Student: What surface does this nanobody cover on its target, the Retrotransposon Copia-like N-terminal domain-containing protein from Escallonia rubra?

Target sequence, possibly a single domain: MVTVASSPSSTSCGTNFLPNNENHFPSIKLTRTNYLYWRTQLMPFLHDHSLFGYLDGSIPSPPTELPLEEGQTQPKPNPEFKLWQEKDQILMSLLISSLTDEVSPLLVDASTSREIWDSLSTALLSVSLYSSPKAGGSEC

Starting nanobody: QVQLQESGGGLVQPGGSLRLSCAASGDISSLLIMGWYRQSPGKQRELVATIDSDGYTGHVYSVKGRFTISRENAKNAWYLQMNSLKPEDTGVYYCHAVDLGLRASWGQGTQVTVSS

Co-folded model of the target and the binder:
Amino acid sequence: MVTVASSPSSTSCGTNFLPNNENHFPSIKLTRTNYLYWRTQLMPFLHDHSLFGYLDGSIPSPPTELPLEEGQTQPKPNPEFKLWQEKDQILMSLLISSLTDEVSPLLVDASTSREIWDSLSTALLSVSLYSSPKAGGSEC
Amino acid sequence: QVQLQESGGGLVQPGGSLRLSCAASGDISSLLIMGWYRQSPGKQRELVATIDSDGYTGHVYSVKGRFTISRENAKNAWYLQMNSLKPEDTGVYYCHAVDLGLRASWGQGTQVTVSS
């Protein structure tokens, strides 16, 4: 009884579903020529982990400090900001790790993932508008 | 979760160099992202550099060309080599890791002071 040949099943149509592992961050790296593709590859991960709202502003940063209470001279840190910041910092790390060296100089001193995202969009989307599909992907 | 401990901070003159180390309590080859943040006086914590499990690195613009992140899987450690230090680099430096479940771990921080 031969159950495990080295060949995988070749029935590509129909019944075999690859496991959907939503915990994997896409391995694609952003170049000057693949911005739209890179963005498209990240979107399922960002949605599945509820992270895109940090980038589009629908989950905005809370105030960094609570309002002064009567009798205080120093404002207190806002614990809601700390919770928000933890998620935002994970997202910043993921975004920066996905960049090639040719696009790293586009980053500014960013304090949020949205600032990174907007800088990349500003620098690379307009290039995309002038050079999109005619390039075909042969450029180095 | 992995536990992280920084070392290598200190006082240095402008133009000097320091090397920070982050020691992890477990195998770093299973981490998704390893990195460094810093917090300067009066400012928010900011990302400085990252390195992923495949060795790809990222650096923010203000440190590019001066700082280099690296890792050493056999020692479960990663490093930040800081050259050409400026007073603006003064702050507490934290190592940071993100695991495959998107959970973050932080060190307690090491002080870096650049002053003449």

Tutor: It covers a helical face running from target E86 to I96, with F45, H49 and P105 nearby and loop residues F25 and K29 alongside. Both its CDR loops and its framework take part. Numbering is sequential along each chain, not an antibody scheme. All structures and binding outcomes here are predicted, not measured.

Student: What does L102->S do in the binder's CDR3?

Tutor: It is predicted to bind far worse than the start. The leucine rests against target F45 and H49, whereas the serine design cannot be placed reliably. A small hydroxyl side chain is probably a poor substitute for a hydrocarbon against those rings.

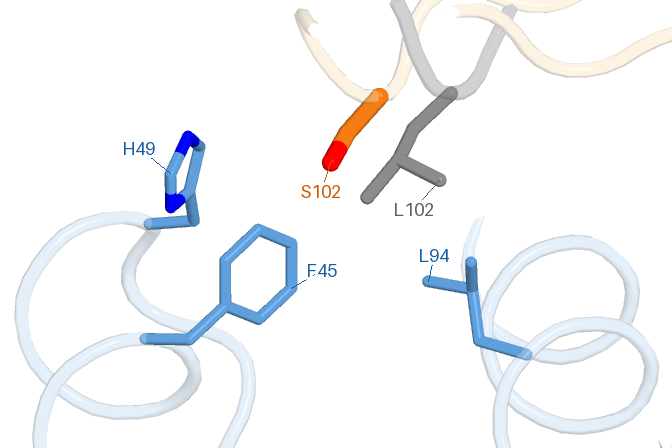
Binder L102->S near target F45, H49 and L94, with the old side chain gray, the new one orange and target residues blue. Throughout, dashed lines are the polar contacts of just the one model drawn; the text follows the consensus of the predictions, so the two can differ.

Student: And D52->G in CDR2?

Tutor: Predicted binding stays about the same. The aspartate's salt bridge to target K29 disappears, but binder D54 takes it over, and binder T50 meets target I96. That exchange may be why the aspartate is dispensable.

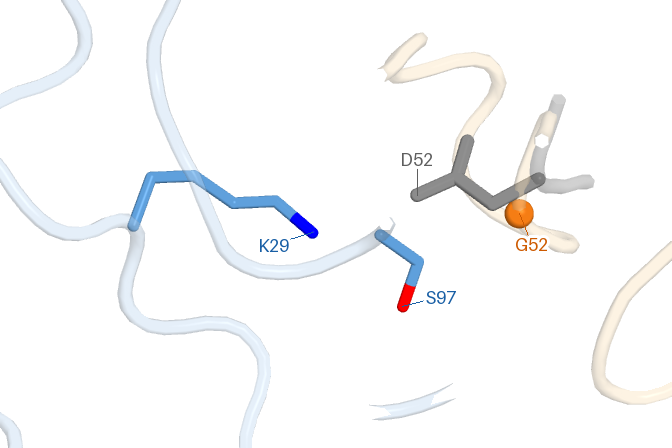
Binder D52->G near target K29 and S97.

Student: How does G58->L in the same loop fare?

Tutor: There is no real predicted change. Glycine only grazes target I96, while leucine lies against I96, L99 and S104. However, the binder repositions: its I33 gains target S97, but its Y37 and T50 lose their packing against Q89 and S93. The exchanges seem to cancel.

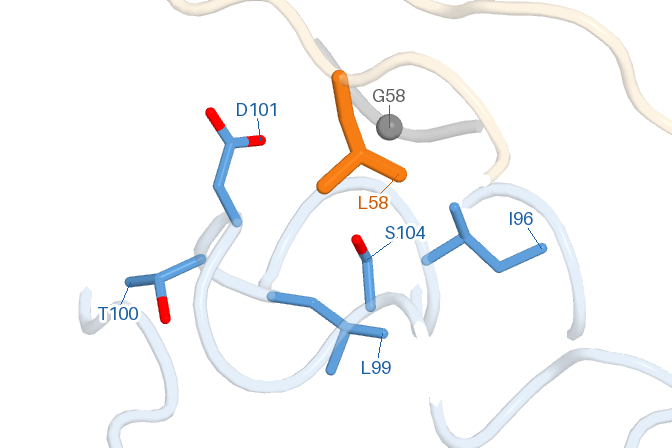
Binder G58->L near target I96, L99 and S104.

Student: What about S53->R, also in CDR2?

Tutor: The prediction is essentially level. Neither residue holds a lasting contact with the target, so the added charge has no evident partner.

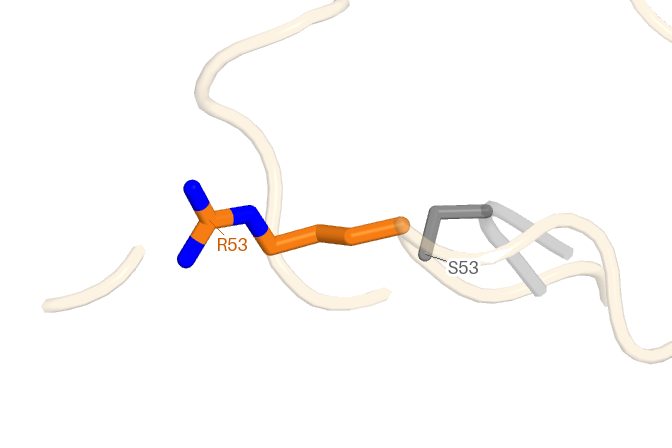
Binder S53->R, with no target residue close enough to draw.

Student: Does T57->F in that loop matter?

Tutor: Yes, it is a predicted loss. Threonine brushes target L99, and phenylalanine brushes D101 instead. Such faint contacts do not explain the decline.

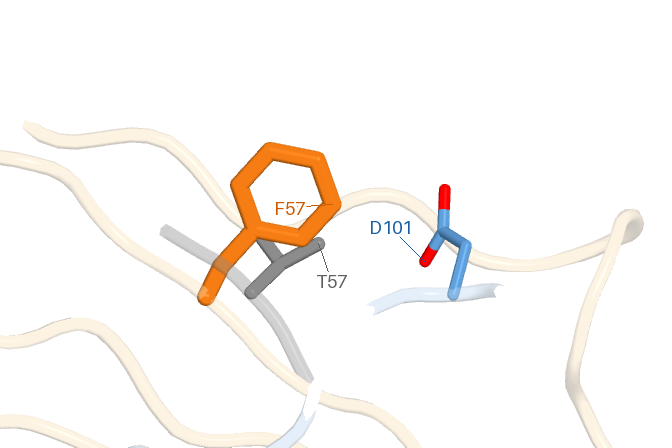
Binder T57->F near target D101.

Student: What happens with L100->Y and L102->W together in CDR3?

Tutor: The pair is predicted to bind much worse. Originally binder L100 just reaches target N23 and binder L102 leans on F45 and H49; with both rings, no dependable arrangement emerges. Tryptophan may be too bulky there, but this design cannot separate the mutations.

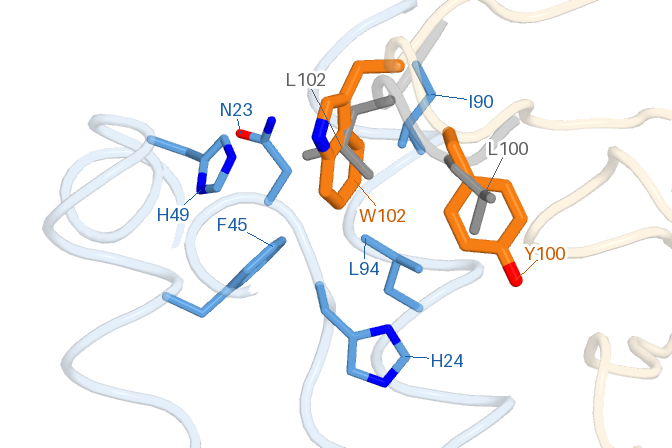
Binder L100->Y and L102->W near target N23, F45, H49 and I90.

Student: And T50->Y in CDR2 combined with L102->S?

Tutor: That brings a large predicted loss. Binder T50 had sat against target S93, and L102 against F45 and H49, but now the docking is uncertain. L102->S did this alone, so we learn little about the tyrosine.

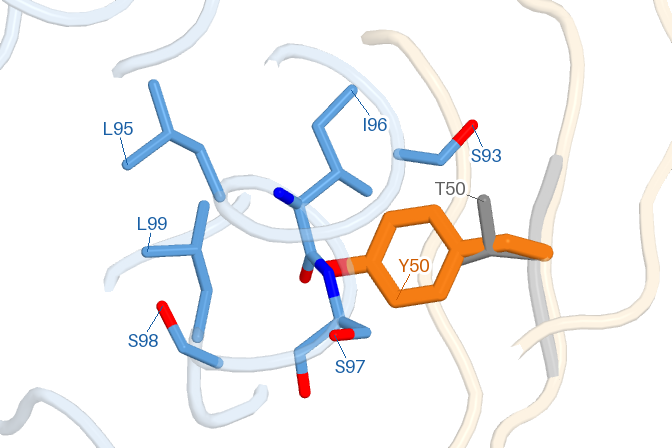
Binder T50->Y, laid onto the earlier design's pose, near target S93, I96 and S97.

Student: What comes of Y56->V in CDR2?

Tutor: It is expected to bind far worse. The tyrosine lies along target K29, and the valine design has no trustworthy placement. A flat ring can cradle a lysine's hydrocarbon stem, which short, branched valine probably cannot match.

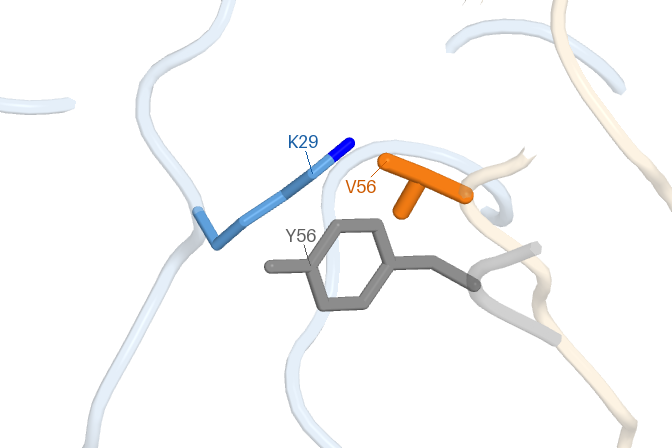
Binder Y56->V near target K29.

Student: How about I33->Q in CDR1 with T50->H in CDR2?

Tutor: The predicted loss is large. Binder I33 and T50 had touched target L94 and S93 respectively, and the new complex is unresolved. Longer polar side chains may fit badly against this helix, though either mutation could be responsible.

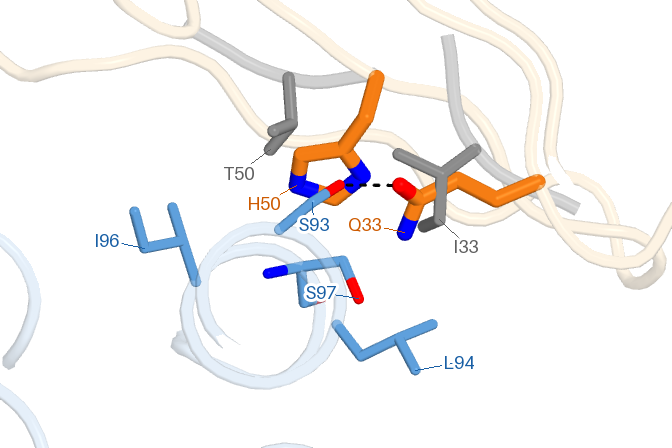
Binder I33->Q and T50->H near target S93, L94, I96 and S97.

Student: And I33->Y alone?

Tutor: It is predicted to bind much worse. Isoleucine makes a nonpolar contact with target L94, while tyrosine leaves no convincing binding mode. I infer that there is too little room for a ring.

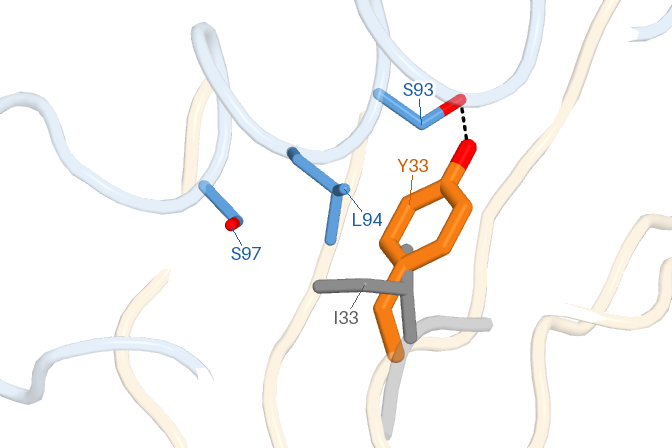
Binder I33->Y near target S93, L94 and S97.

Student: What does A104->S in CDR3 give?

Tutor: A predicted gain, so it replaces the start as the current lead. Alanine sits against target I90, and serine only skims I90 and E86. A hydroxyl might suit the acidic neighbor, but no hydrogen bond appears, and the contacts leave the gain unexplained.

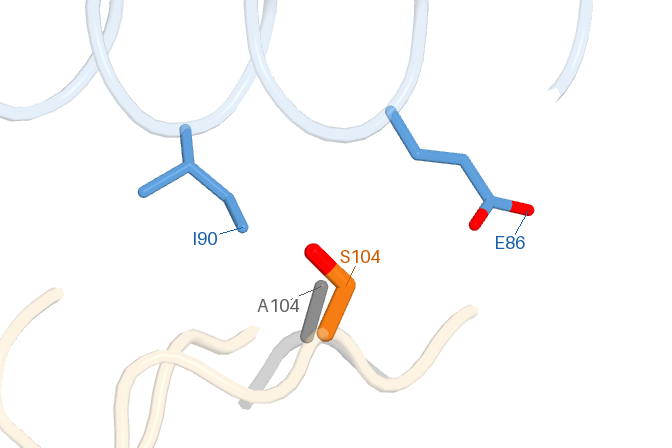
Binder A104->S near target E86 and I90.

Student: What if the current lead takes D52->R?

Tutor: It is predicted to bind better, and the arginine is carried forward. In place of the salt bridge to target K29, it lies against F25 and S97 and hydrogen bonds to the P26 backbone. The binder also resettles, bringing its Y56 against target S27 and its K64 into a salt bridge with target D101. Since glycine here changed little, the benefit probably comes from arginine's reach and hydrogen bonding, more than from removing the acid.

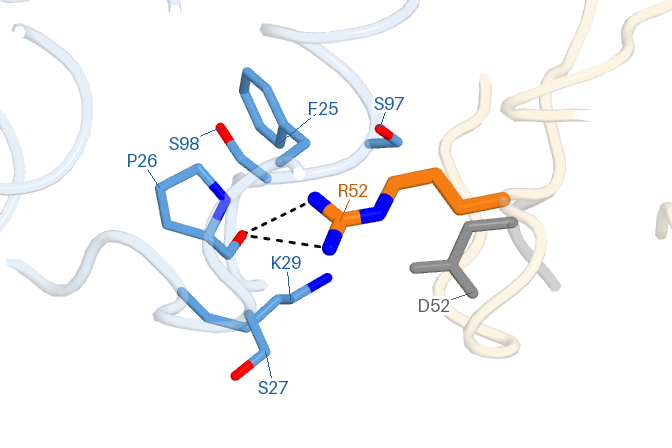
Binder D52->R near target F25, P26, K29 and S97.

Student: How does L102->G compare with that lead?

Tutor: It is a large predicted loss. The leucine's contact with target H49 goes, glycine offers nothing in return, and binder L32 comes away from target L94. As with serine, removing this nonpolar bulk seems costly, here apparently loosening CDR1 too.

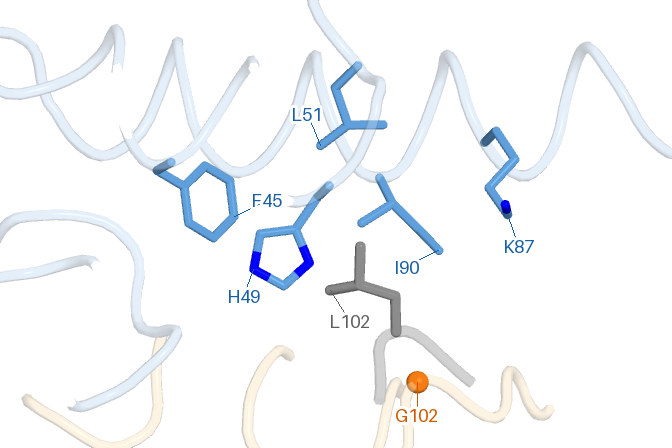
Binder L102->G near target F45, H49, L51 and I90.

Student: And I33->V?

Tutor: Predicted binding is about unchanged, so the current lead keeps isoleucine. That residue nestles against target S93 and L94, while valine touches them and S97 only lightly. Binder T50 gains target S97, and binder Y56 loses its packing against S27. Considering the tyrosine result, this site seems to accept a slightly smaller aliphatic residue more readily than a bulky one.

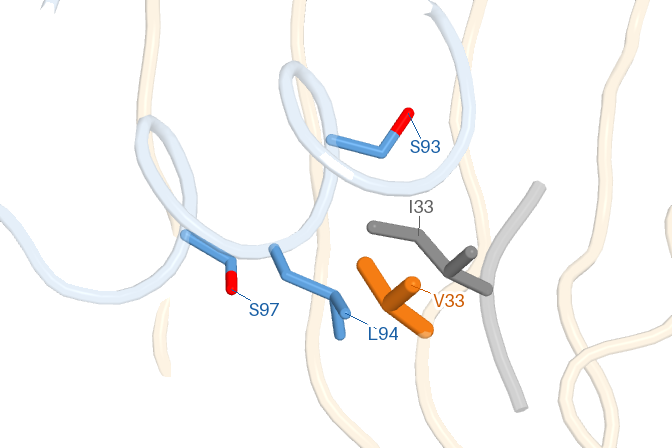
Binder I33->V near target S93, L94 and S97.

Student: What is the effect of Y56->R?

Tutor: This design is predicted to bind worse. Both side chains lie against target S27 and K29, and both residues hydrogen bond to the S27 backbone, so the contacts alone do not explain it. A positive charge beside K29 may be unwelcome, and both arginine and valine lack the ring.

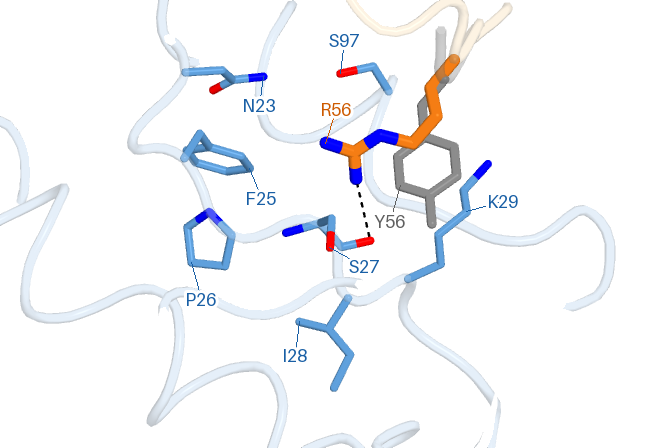
Binder Y56->R near target P26, S27 and K29.

Student: What about L100->S?

Tutor: It makes no appreciable predicted difference. Leucine is only at the fringe of target N23 and H49, and serine keeps no regular contact, so there was apparently little to lose.

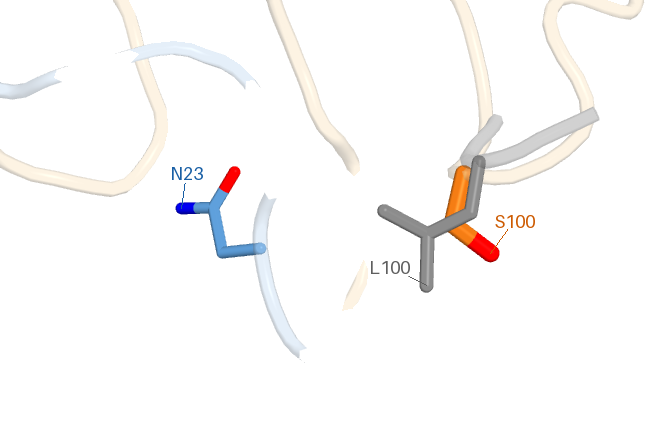
Binder L100->S near target N23.

Student: And V98->A together with G101->S in CDR3?

Tutor: Together they are a predicted gain, and this becomes the current lead. Alanine retains valine's contact with target I90, while binder position 101 stays clear of the target either way. Elsewhere, binder L32 gains target F45 and binder L102 gains K87. A smaller side chain or a less flexible loop might let the binder seat more closely, but neither mutation can be credited alone.

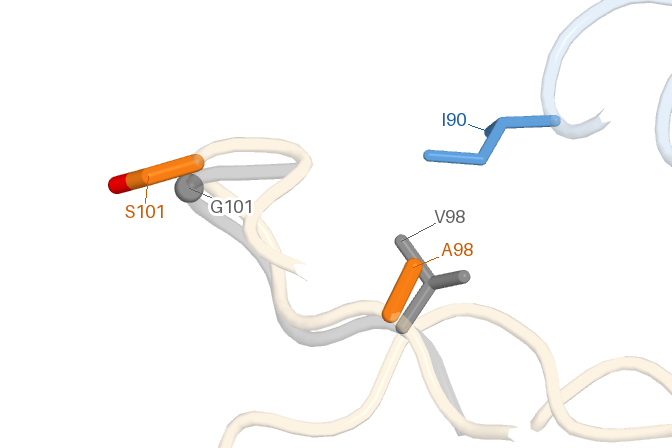
Binder V98->A and G101->S near target I90.

Student: What does L100->Y do by itself on this lead?

Tutor: Predicted binding holds about level, and leucine stays. Both residues rest against target N23 and hydrogen bond to H49 through their backbone, which needs no particular side chain. This points toward L102->W as the problem in the earlier pair, although the background differed.

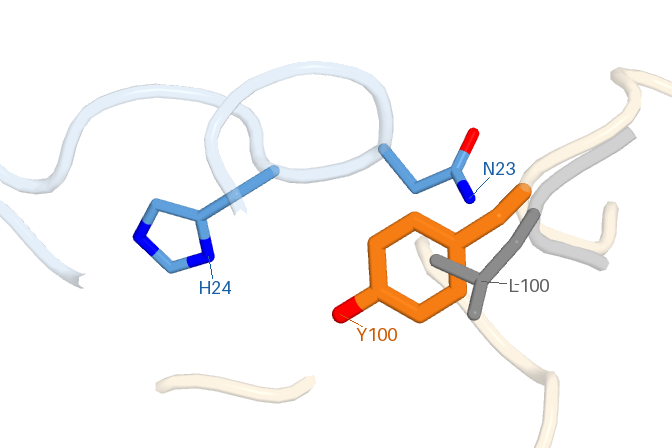
Binder L100->Y near target N23 and H24.

Student: Which design comes out best overall?

Tutor: The one carrying D52->R, V98->A, G101->S and A104->S. It is predicted to bind far better than the start, with a confidently modelled interface.

Its sequence is: QVQLQESGGGLVQPGGSLRLSCAASGDISSLLIMGWYRQSPGKQRELVATIRSDGYTGHVYSVKGRFTISRENAKNAWYLQMNSLKPEDTGVYYCHAADLSLRSSWGQGTQVTVSS

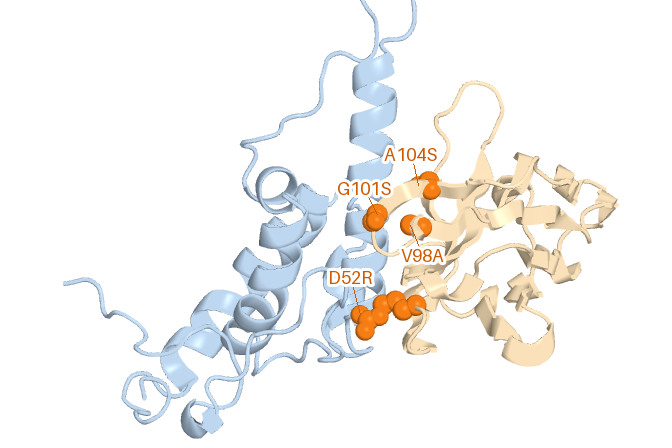
The whole final complex, with the target pale blue, the binder pale orange and side chains that differ from the start shown as orange spheres.

Student: So what does this target want from a binder?

Tutor: The predictions favor nonpolar side chains of moderate size against its helices: leucine at binder 102, against target H49, L51, K87 and I90, and isoleucine or valine at binder 33, by target S93 and L94. Along the target loop from F25 to K29, they favor arginine at binder 52 and tyrosine at 56, each combining packing with a hydrogen bond to the target's backbone. Near target I90, they favor binder S104 and the pairing of A98 with S101.

Binder L32, Y37, R45, L47, Y61 and K64 also support the modelled interface, but were never varied, and T50 was never changed alone. Binder 53, 58 and 100 tolerate the substitutions tried without a predicted gain. The predictions argue against shrinking binder L102, probably against enlarging it, and against tyrosine at 33, valine or arginine at 56, and phenylalanine at 57.